Client: The target is a YkgJ family cysteine cluster protein from Planctomycetota.

Target sequence: MPEPSIARGKGEPWYRDGLQFECTMCGNCCTGPEGVVLFTPDEGRAMAEKLNLPLAEFLERYARKVGKQRSLREKTTEFGNDCIFLDRNSIPGKAVCGLYEARPEQCRTWPFWDGNLRSRKAWEETKKHVPCPGMDKGPVHDYLQIRVALERDKADGGSWPR

Starting minibinder: MSSEELIRLFRRFQRFFREYLRANGYGEAYLNMPKPQMWILFNKFRESGFLRKRKGEMERYWRERERRLQ

Here is the predicted structure of the unmutated complex.
Amino acid sequence: MPEPSIARGKGEPWYRDGLQFECTMCGNCCTGPEGVVLFTPDEGRAMAEKLNLPLAEFLERYARKVGKQRSLREKTTEFGNDCIFLDRNSIPGKAVCGLYEARPEQCRTWPFWDGNLRSRKAWEETKKHVPCPGMDKGPVHDYLQIRVALERDKADGGSWPR
Amino acid sequence: MSSEELIRLFRRFQRFFREYLRANGYGEAYLNMPKPQMWILFNKFRESGFLRKRKGEMERYWRERERRLQ
Repeated sequence: MPEPSIARGKGEPWYRDGLQFECTMCGNCCTGPEGVVLFTPDEGRAMAEKLNLPLAEFLERYARKVGKQRSLREKTTEFGNDCIFLDRNSIPGKAVCGLYEARPEQCRTWPFWDGNLRSRKAWEETKKHVPCPGMDKGPVHDYLQIRVALERDKADGGSWPR
Repeated sequence: MSSEELIRLFRRFQRFFREYLRANGYGEAYLNMPKPQMWILFNKFRESGFLRKRKGEMERYWRERERRLQ
């Protein structure tokens, strides 16, 4: 009898047929509890370039050191701890990243992080507990697209702590 | 539950959420975790019964907070 279990790491993973996701511009990954938005030096350079700032000025104004890494700053608002680039004004009723095209890989690869993808149970736990209404909605990201996002996040340092 | 309702709950209970994190060995978790992981912890806190077990402390906190807002 064949054993088609992908979730056990044999053969293809459980998400081999793709997963749906779309950003609904809810802003919840960028507000609420305190947290980090880690970025690499190359990512910092890309964000600074988008803002037409020298890297040093970008880091001084928009970043904090977190151990050997850097995170974007936050500001306290009536919604909690907003990422400094969270834009609540440009689209009524929405919250979007003001640097969307230059987002760090952490932000670009959500929800395709190792901790969410290790099993169907992990994916469902994330859907249950993270207020991201776009999981399992919108376009299908095929297996290759999901793998690329996962590997980009891992190469960037990984958003799901080990 | 809507995102607005969840944000209101976070703001209402954030002090007790920090106490929950300390009690469960996550005291400085936010220094190293992205917000989605912190949302997972917050919603687990809400499901844990932590607030029910601390009802009297919670009521004193809310009474004191409301007094300051008047």

Consultant: Every structure and binding outcome here is predicted rather than measured.

Client: Binder F10, in helix 1, touches target G32, P33 and G80, while N43, in helix 3, hydrogen-bonds to target H129's backbone. Is predicted binding lower or higher after F10H+N43S?

Consultant: Much higher, so this mutant becomes the baseline. The pose shifts, H10 hydrogen-bonds to the target backbone at E78 and G80, and S43 simply rests against H129. Either substitution could be responsible.

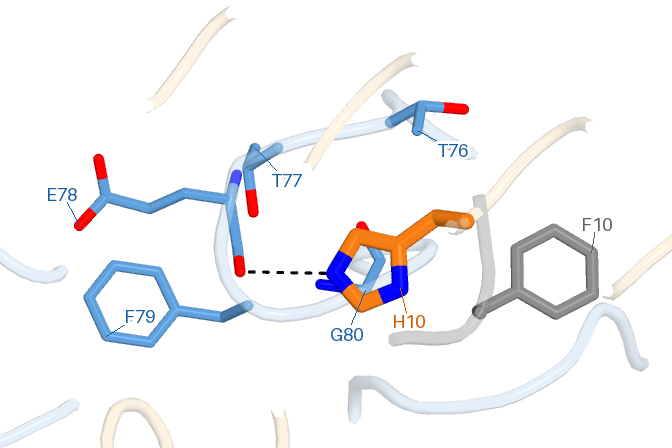
F10H near target E78, F79 and G80, with the old binder overlaid on the new pose; the old side chain is gray, the new orange and target residues blue. Throughout, dashed lines are the polar contacts of just the one model drawn; the text follows the consensus of the predictions, so the two can differ.

Client: Binder F17 in helix 1 touches target P33, N32 in helix 2 grazes target V36 and V66, and S43 meets target H129. With F17R+N32Y+S43D, does the binder attach better?

Consultant: No, it is predicted to attach far less well. R17 loses P33, although Y32 reaches target L38, V66 and Q69 and D43 keeps H129. Losing aromatic cover over the proline may contribute.

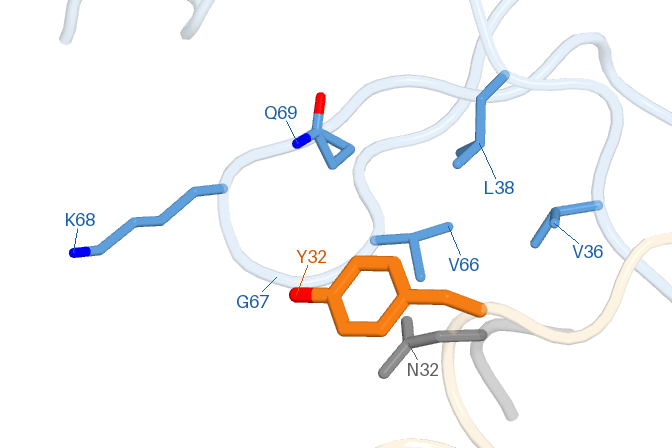
N32Y beside target V36, L38, V66 and Q69.

Client: In helix 3, binder K35 salt-bridges target E74 and hydrogen-bonds to the target backbone at P33 and N81; binder M38 touches P33. Is binding gained or reduced with K35R+M38R?

Consultant: Greatly reduced, by prediction. R35 keeps the E74 and N81 bonds but loses the P33 bond, while R38 bonds to target E34's backbone. Arginine's broader tip may fit the lysine site poorly.

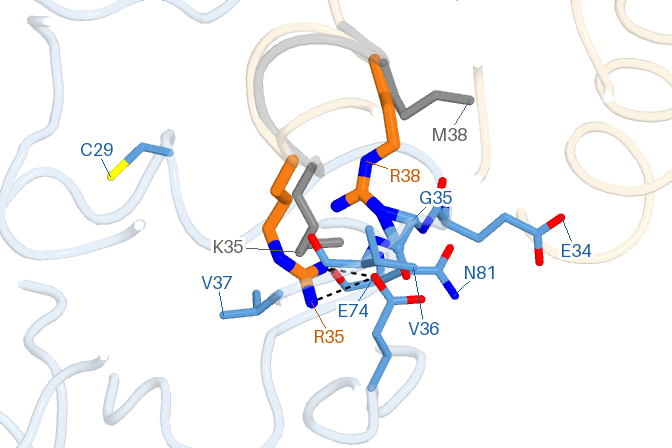
K35R+M38R among target E34, E74 and N81.

Client: Binder Q14 in helix 1 hydrogen-bonds to target N81 and E34's backbone, F17 covers target P33, and loop residue M33 pairs backbones with target V36. Is Q14E+F17Y+M33H tolerated without loss of affinity?

Consultant: No, predicted affinity falls sharply. Those contacts survive, but E14 puts a negative charge beside target E34, suggesting repulsion.

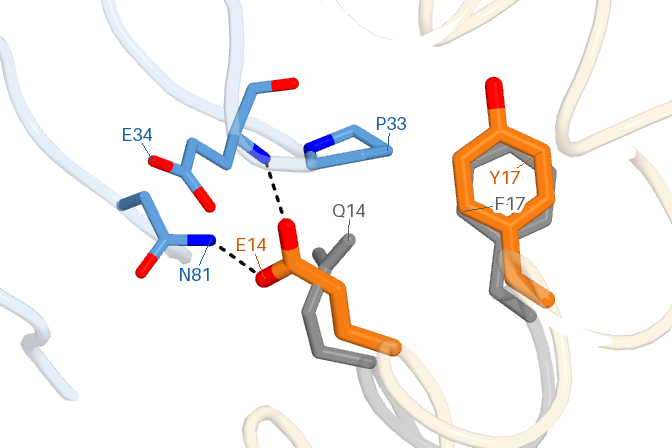
Q14E+F17Y near target P33, E34 and N81.

Client: Binder R11 in helix 1 touches target T76, and P36 in helix 3 nestles against target C29, W110 and W113. Is binding lower or higher after R11Q+P36D?

Consultant: Far lower in the model. Q11 keeps T76, but D36 trades C29 and W110 for the target backbone at G115 and N116. A carboxylate probably suits that aromatic pocket badly.

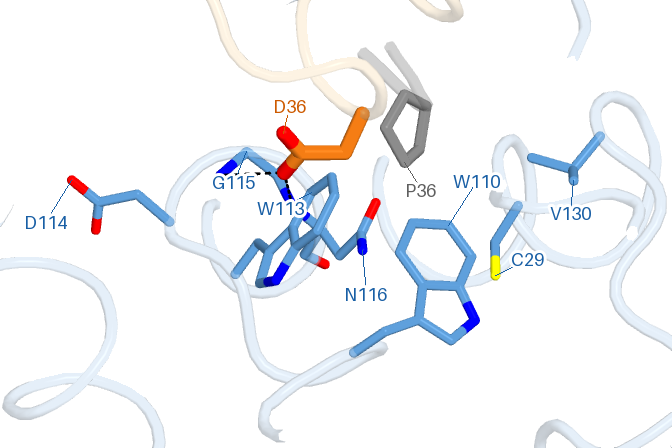
P36D with target W110, W113, G115 and N116.

Client: Binder S3 in helix 1 hydrogen-bonds to target E78, while A29 in helix 2 has no lasting contact. Does S3D+A29E make the binder attach better?

Consultant: No, predicted attachment is about as before, and the baseline stays. E29 makes no stable contact, and D3 sits by E78 despite their like charges, perhaps because this helix end is forgiving.

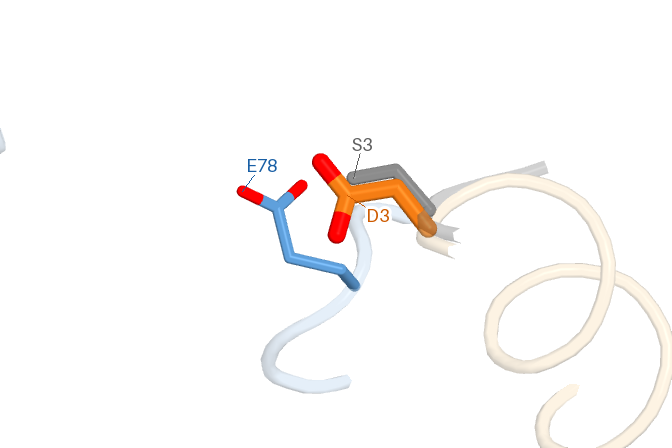
S3D beside target E78.

Client: Binder M38 and S43 touch target P33 and H129, respectively. Is binding gained or reduced with M38K+S43N?

Consultant: Computed binding is much reduced. Both contacts persist and K38 bonds to target E34's backbone, but binder K35 and W39 lose bonds to the target backbone at V36 and N28. Disturbing those neighbors may be the cost.

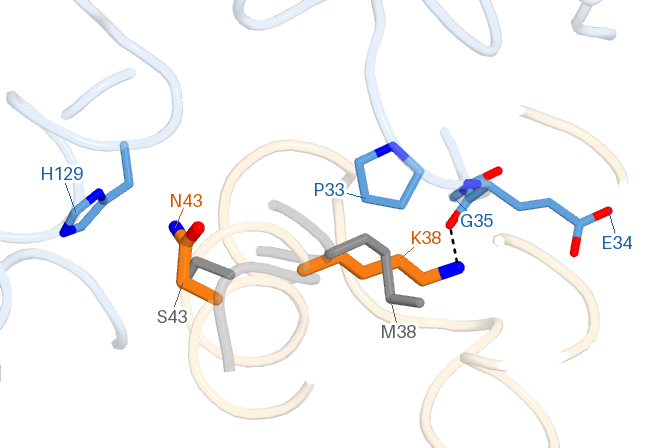
M38K+S43N with target P33, E34 and H129.

Client: Binder H10 bonds to the target backbone at E78 and G80, N32 grazes target V36 and V66, and M38 touches target P33. Is H10F+N32Y+M38Q tolerated without loss of affinity?

Consultant: Yes, and predicted affinity even improves, making this the baseline. F10 lies against target G32, T76, G80 and N81, Y32 against target V66 and G67, and Q38 adds a possibly helpful bond to target E34's backbone. Histidine at 10 is evidently dispensable.

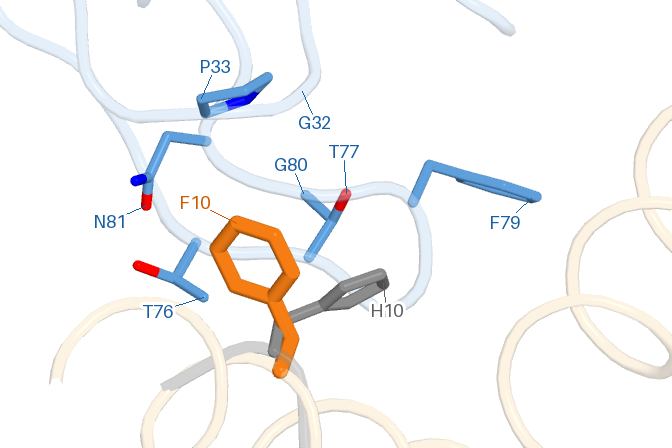
H10F among target G32, T76, G80 and N81.

Client: Binder L6 in helix 1 touches target E78, while M33 and Q38 bond to the target backbone at V36 and E34. Is binding lower or higher after L6M+M33S+Q38M?

Consultant: Lower, as modelled. M6 moves to target H129 and P131, S33 keeps the backbone pairing, and M38 retains only target P33. The lost E34 bond is a plausible cause, though helix 1's contacts also change.

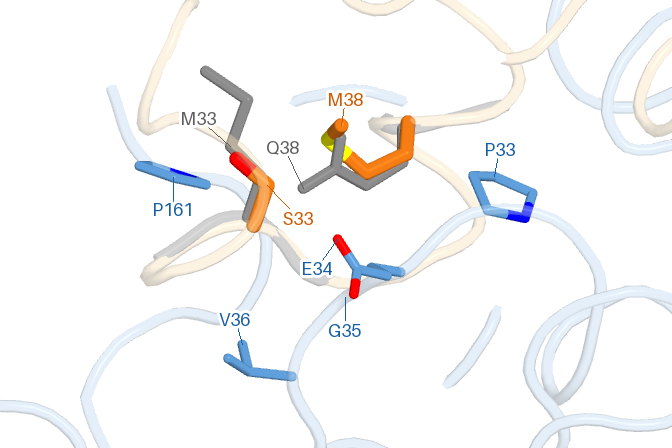
Q38M+M33S near target P33, E34 and V36.

Client: Binder L6 touches target E78, and Y32 touches target V66 and G67. Can you say whether L6M+Y32N attaches better?

Consultant: No better: it is expected to attach about as before, so the baseline stands. M6 keeps E78, and N32 only brushes target V36 and V66, suggesting the tyrosine adds little.

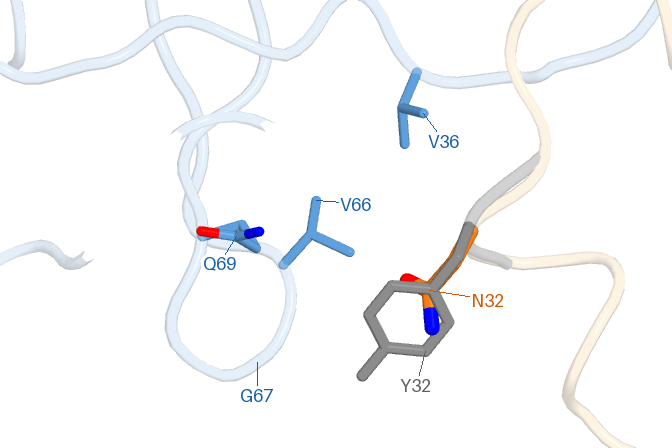
Y32N beside target V36, V66 and G67.

Client: Binder F10 meets target G32, T76, G80 and N81, F42 in helix 3 touches target P33, and Y61 in helix 4 bonds to target E78's backbone. Is binding gained or reduced with F10D+F42W+Y61N?

Consultant: Heavily reduced, in the prediction. D10 and W42 scarcely reach the target, and N61 loses its hold. All three sites loosen, so the blame may be shared.

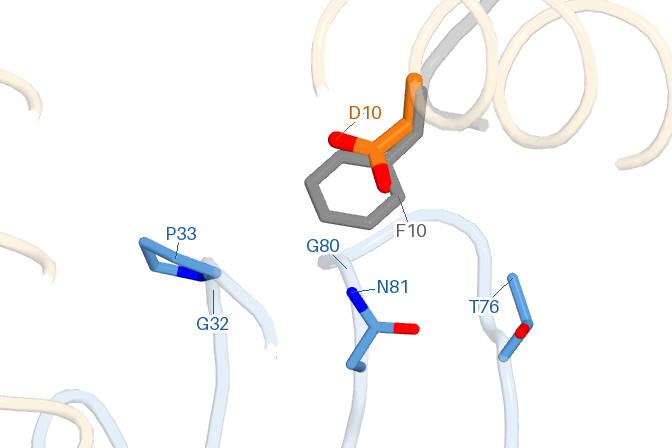
F10D near target G32, T76, G80 and N81.

Client: Binder F10 occupies that same patch, loop residue P34 touches target W113 and S159, and L69 in helix 4 touches target F79. Is F10L+P34S+L69F tolerated without loss of affinity?

Consultant: No, predicted affinity drops. L10 keeps only target G80, S34 retains W113 and bonds to S159's backbone, and F69 adds target C26. Leucine may be too small to replace the ring.

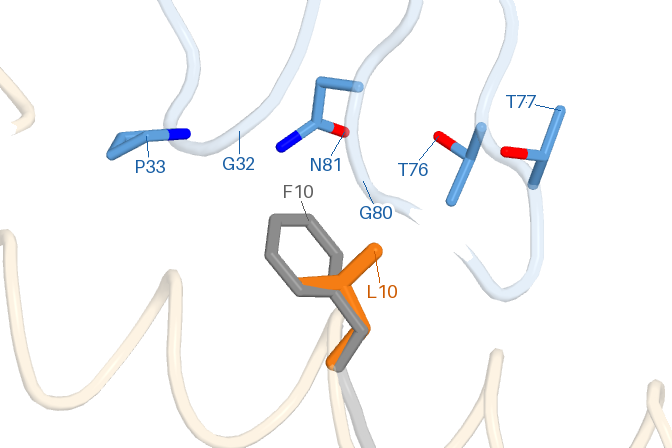
F10L near target G32, T76, G80 and N81.

Client: Binder Y32 rests on target V66 and G67, and M33 pairs backbones with target V36. Is binding lower or higher after Y32N+M33S?

Consultant: Neither; it is predicted to be essentially the same, and the baseline holds. N32 still touches V66, and S33 keeps the pairing, which presumably needs no particular side chain.

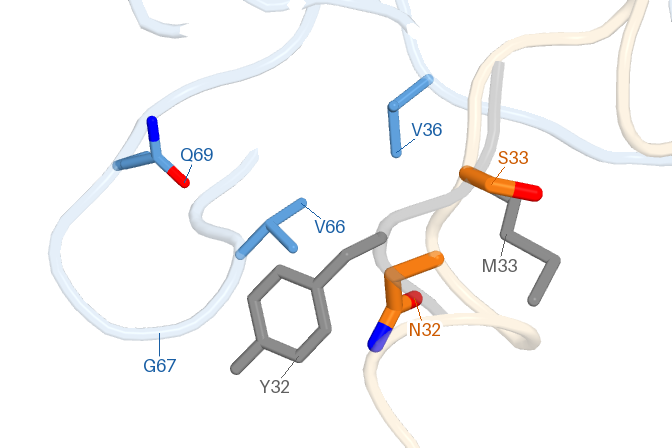
Y32N+M33S by target V36, V66 and G67.

Client: Binder K35 salt-bridges target E74, F42 touches target P33, and R65 in helix 4 bonds to target F79's backbone. After K35S+F42L+R65F, does the binder attach better?

Consultant: No, it is predicted to attach much less well. No reliable pose emerges, so new contacts cannot be read. Serine is uncharged and probably too short to replace lysine, but the other substitutions may matter too.

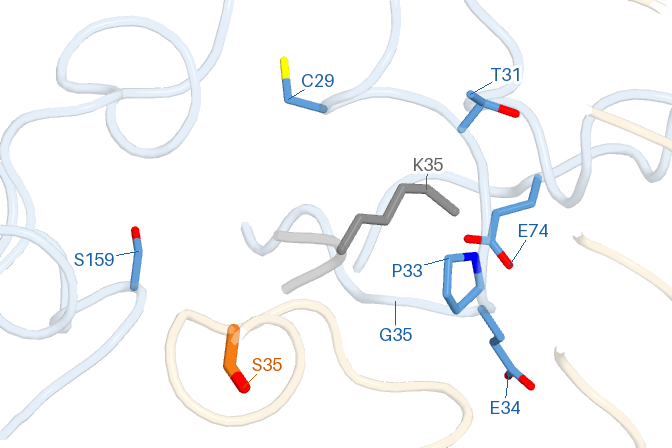
K35S overlaid on the earlier design's pose, near target C29, P33 and E74.

Client: In helix 1, binder Q14 bonds to target E34's backbone and binder R18 salt-bridges its side chain; P36 touches target C29, W110 and W113. Is binding gained or reduced with Q14R+R18K+P36A?

Consultant: Modelled binding is sharply reduced. R14 takes over the salt bridge, K18 hardly reaches E34, and A36 keeps only W110. An underfilled pocket is one likely contributor.

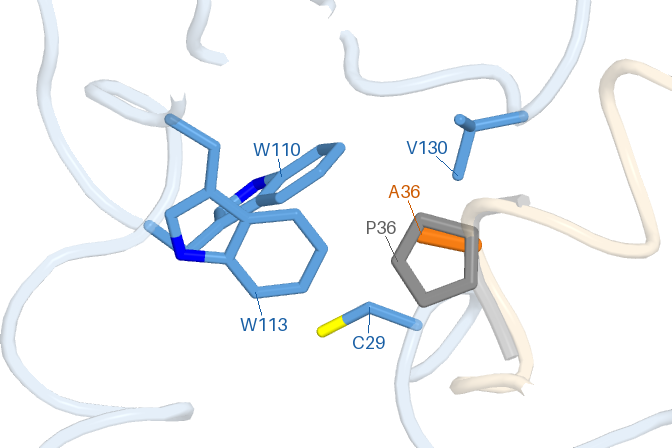
P36A with target C29, W110 and W113.

Client: Binder R18, K35 and helix 4's R68 salt-bridge target E34, E74 and E78, respectively. Is R18L+K35H+R68E tolerated without loss of affinity?

Consultant: No, much predicted affinity is lost. L18 and E68 disengage, while H35 hydrogen-bonds to target E74 and N81's backbone. Removing positive partners for these glutamates probably explains it.

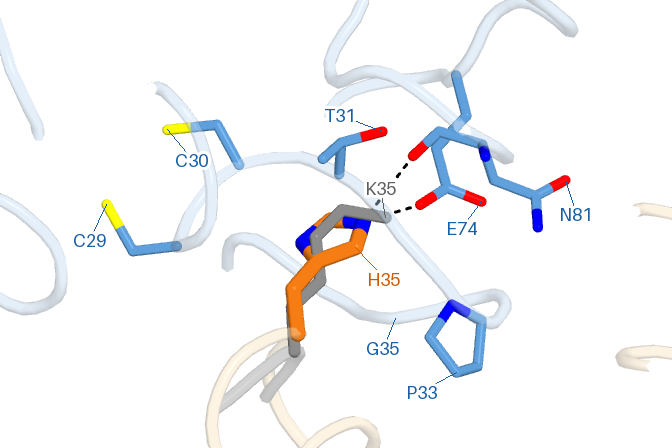
K35H among target C30, T31, E74 and N81.

Client: Binder P34 touches target W113 and S159, F42 touches target P33, and L69 touches target F79. Is binding lower or higher after P34V+F42H+L69V?

Consultant: Far lower, by prediction, with no trustworthy pose to explain why. Losing proline's rigidity or nonpolar packing could be involved.

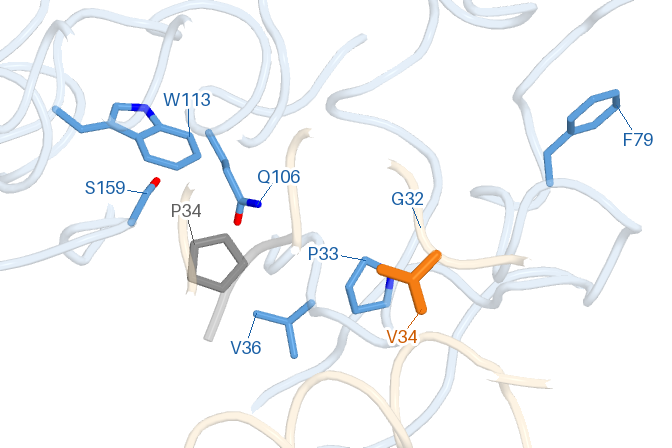
P34V overlaid on the earlier design's pose, near target Q106, W113 and S159.

Client: Which design is best overall?

Consultant: The baseline reached with H10F+N32Y+M38Q. It differs from the start by N32Y+M38Q+N43S and is predicted to bind far better, with a confidently modelled interface.

Final sequence: MSSEELIRLFRRFQRFFREYLRANGYGEAYLYMPKPQQWILFSKFRESGFLRKRKGEMERYWRERERRLQ

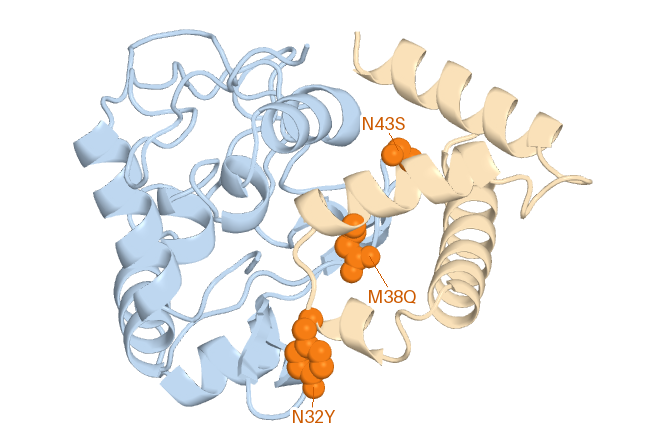
The final complex, with the target pale blue, the binder pale orange and side chains that differ from the start as orange spheres.

Client: What does this target want from a binder?

Consultant: The substitutions come in groups, so single-position lessons are inferences. The predictions favor an anchor at the start of binder helix 3: lysine at 35 for target E74 and nearby backbone, flanked by prolines at 34 and 36 against the target's tryptophans. Binder W39 also makes extensive contact, though it is never varied.

Around that anchor, they favor phenylalanines at 17 and 42 over target P33, phenylalanine or histidine at 10, glutamines at 14 and 38 for target E34's backbone, serine at 43 by target H129, and arginines at 18 and 68 facing target glutamates. Binder positions 3, 29, 32 and 33 appear tolerant. The predictions argue against acids at 10, 14 or 36, positive charge at 38, and replacing K35 or P36.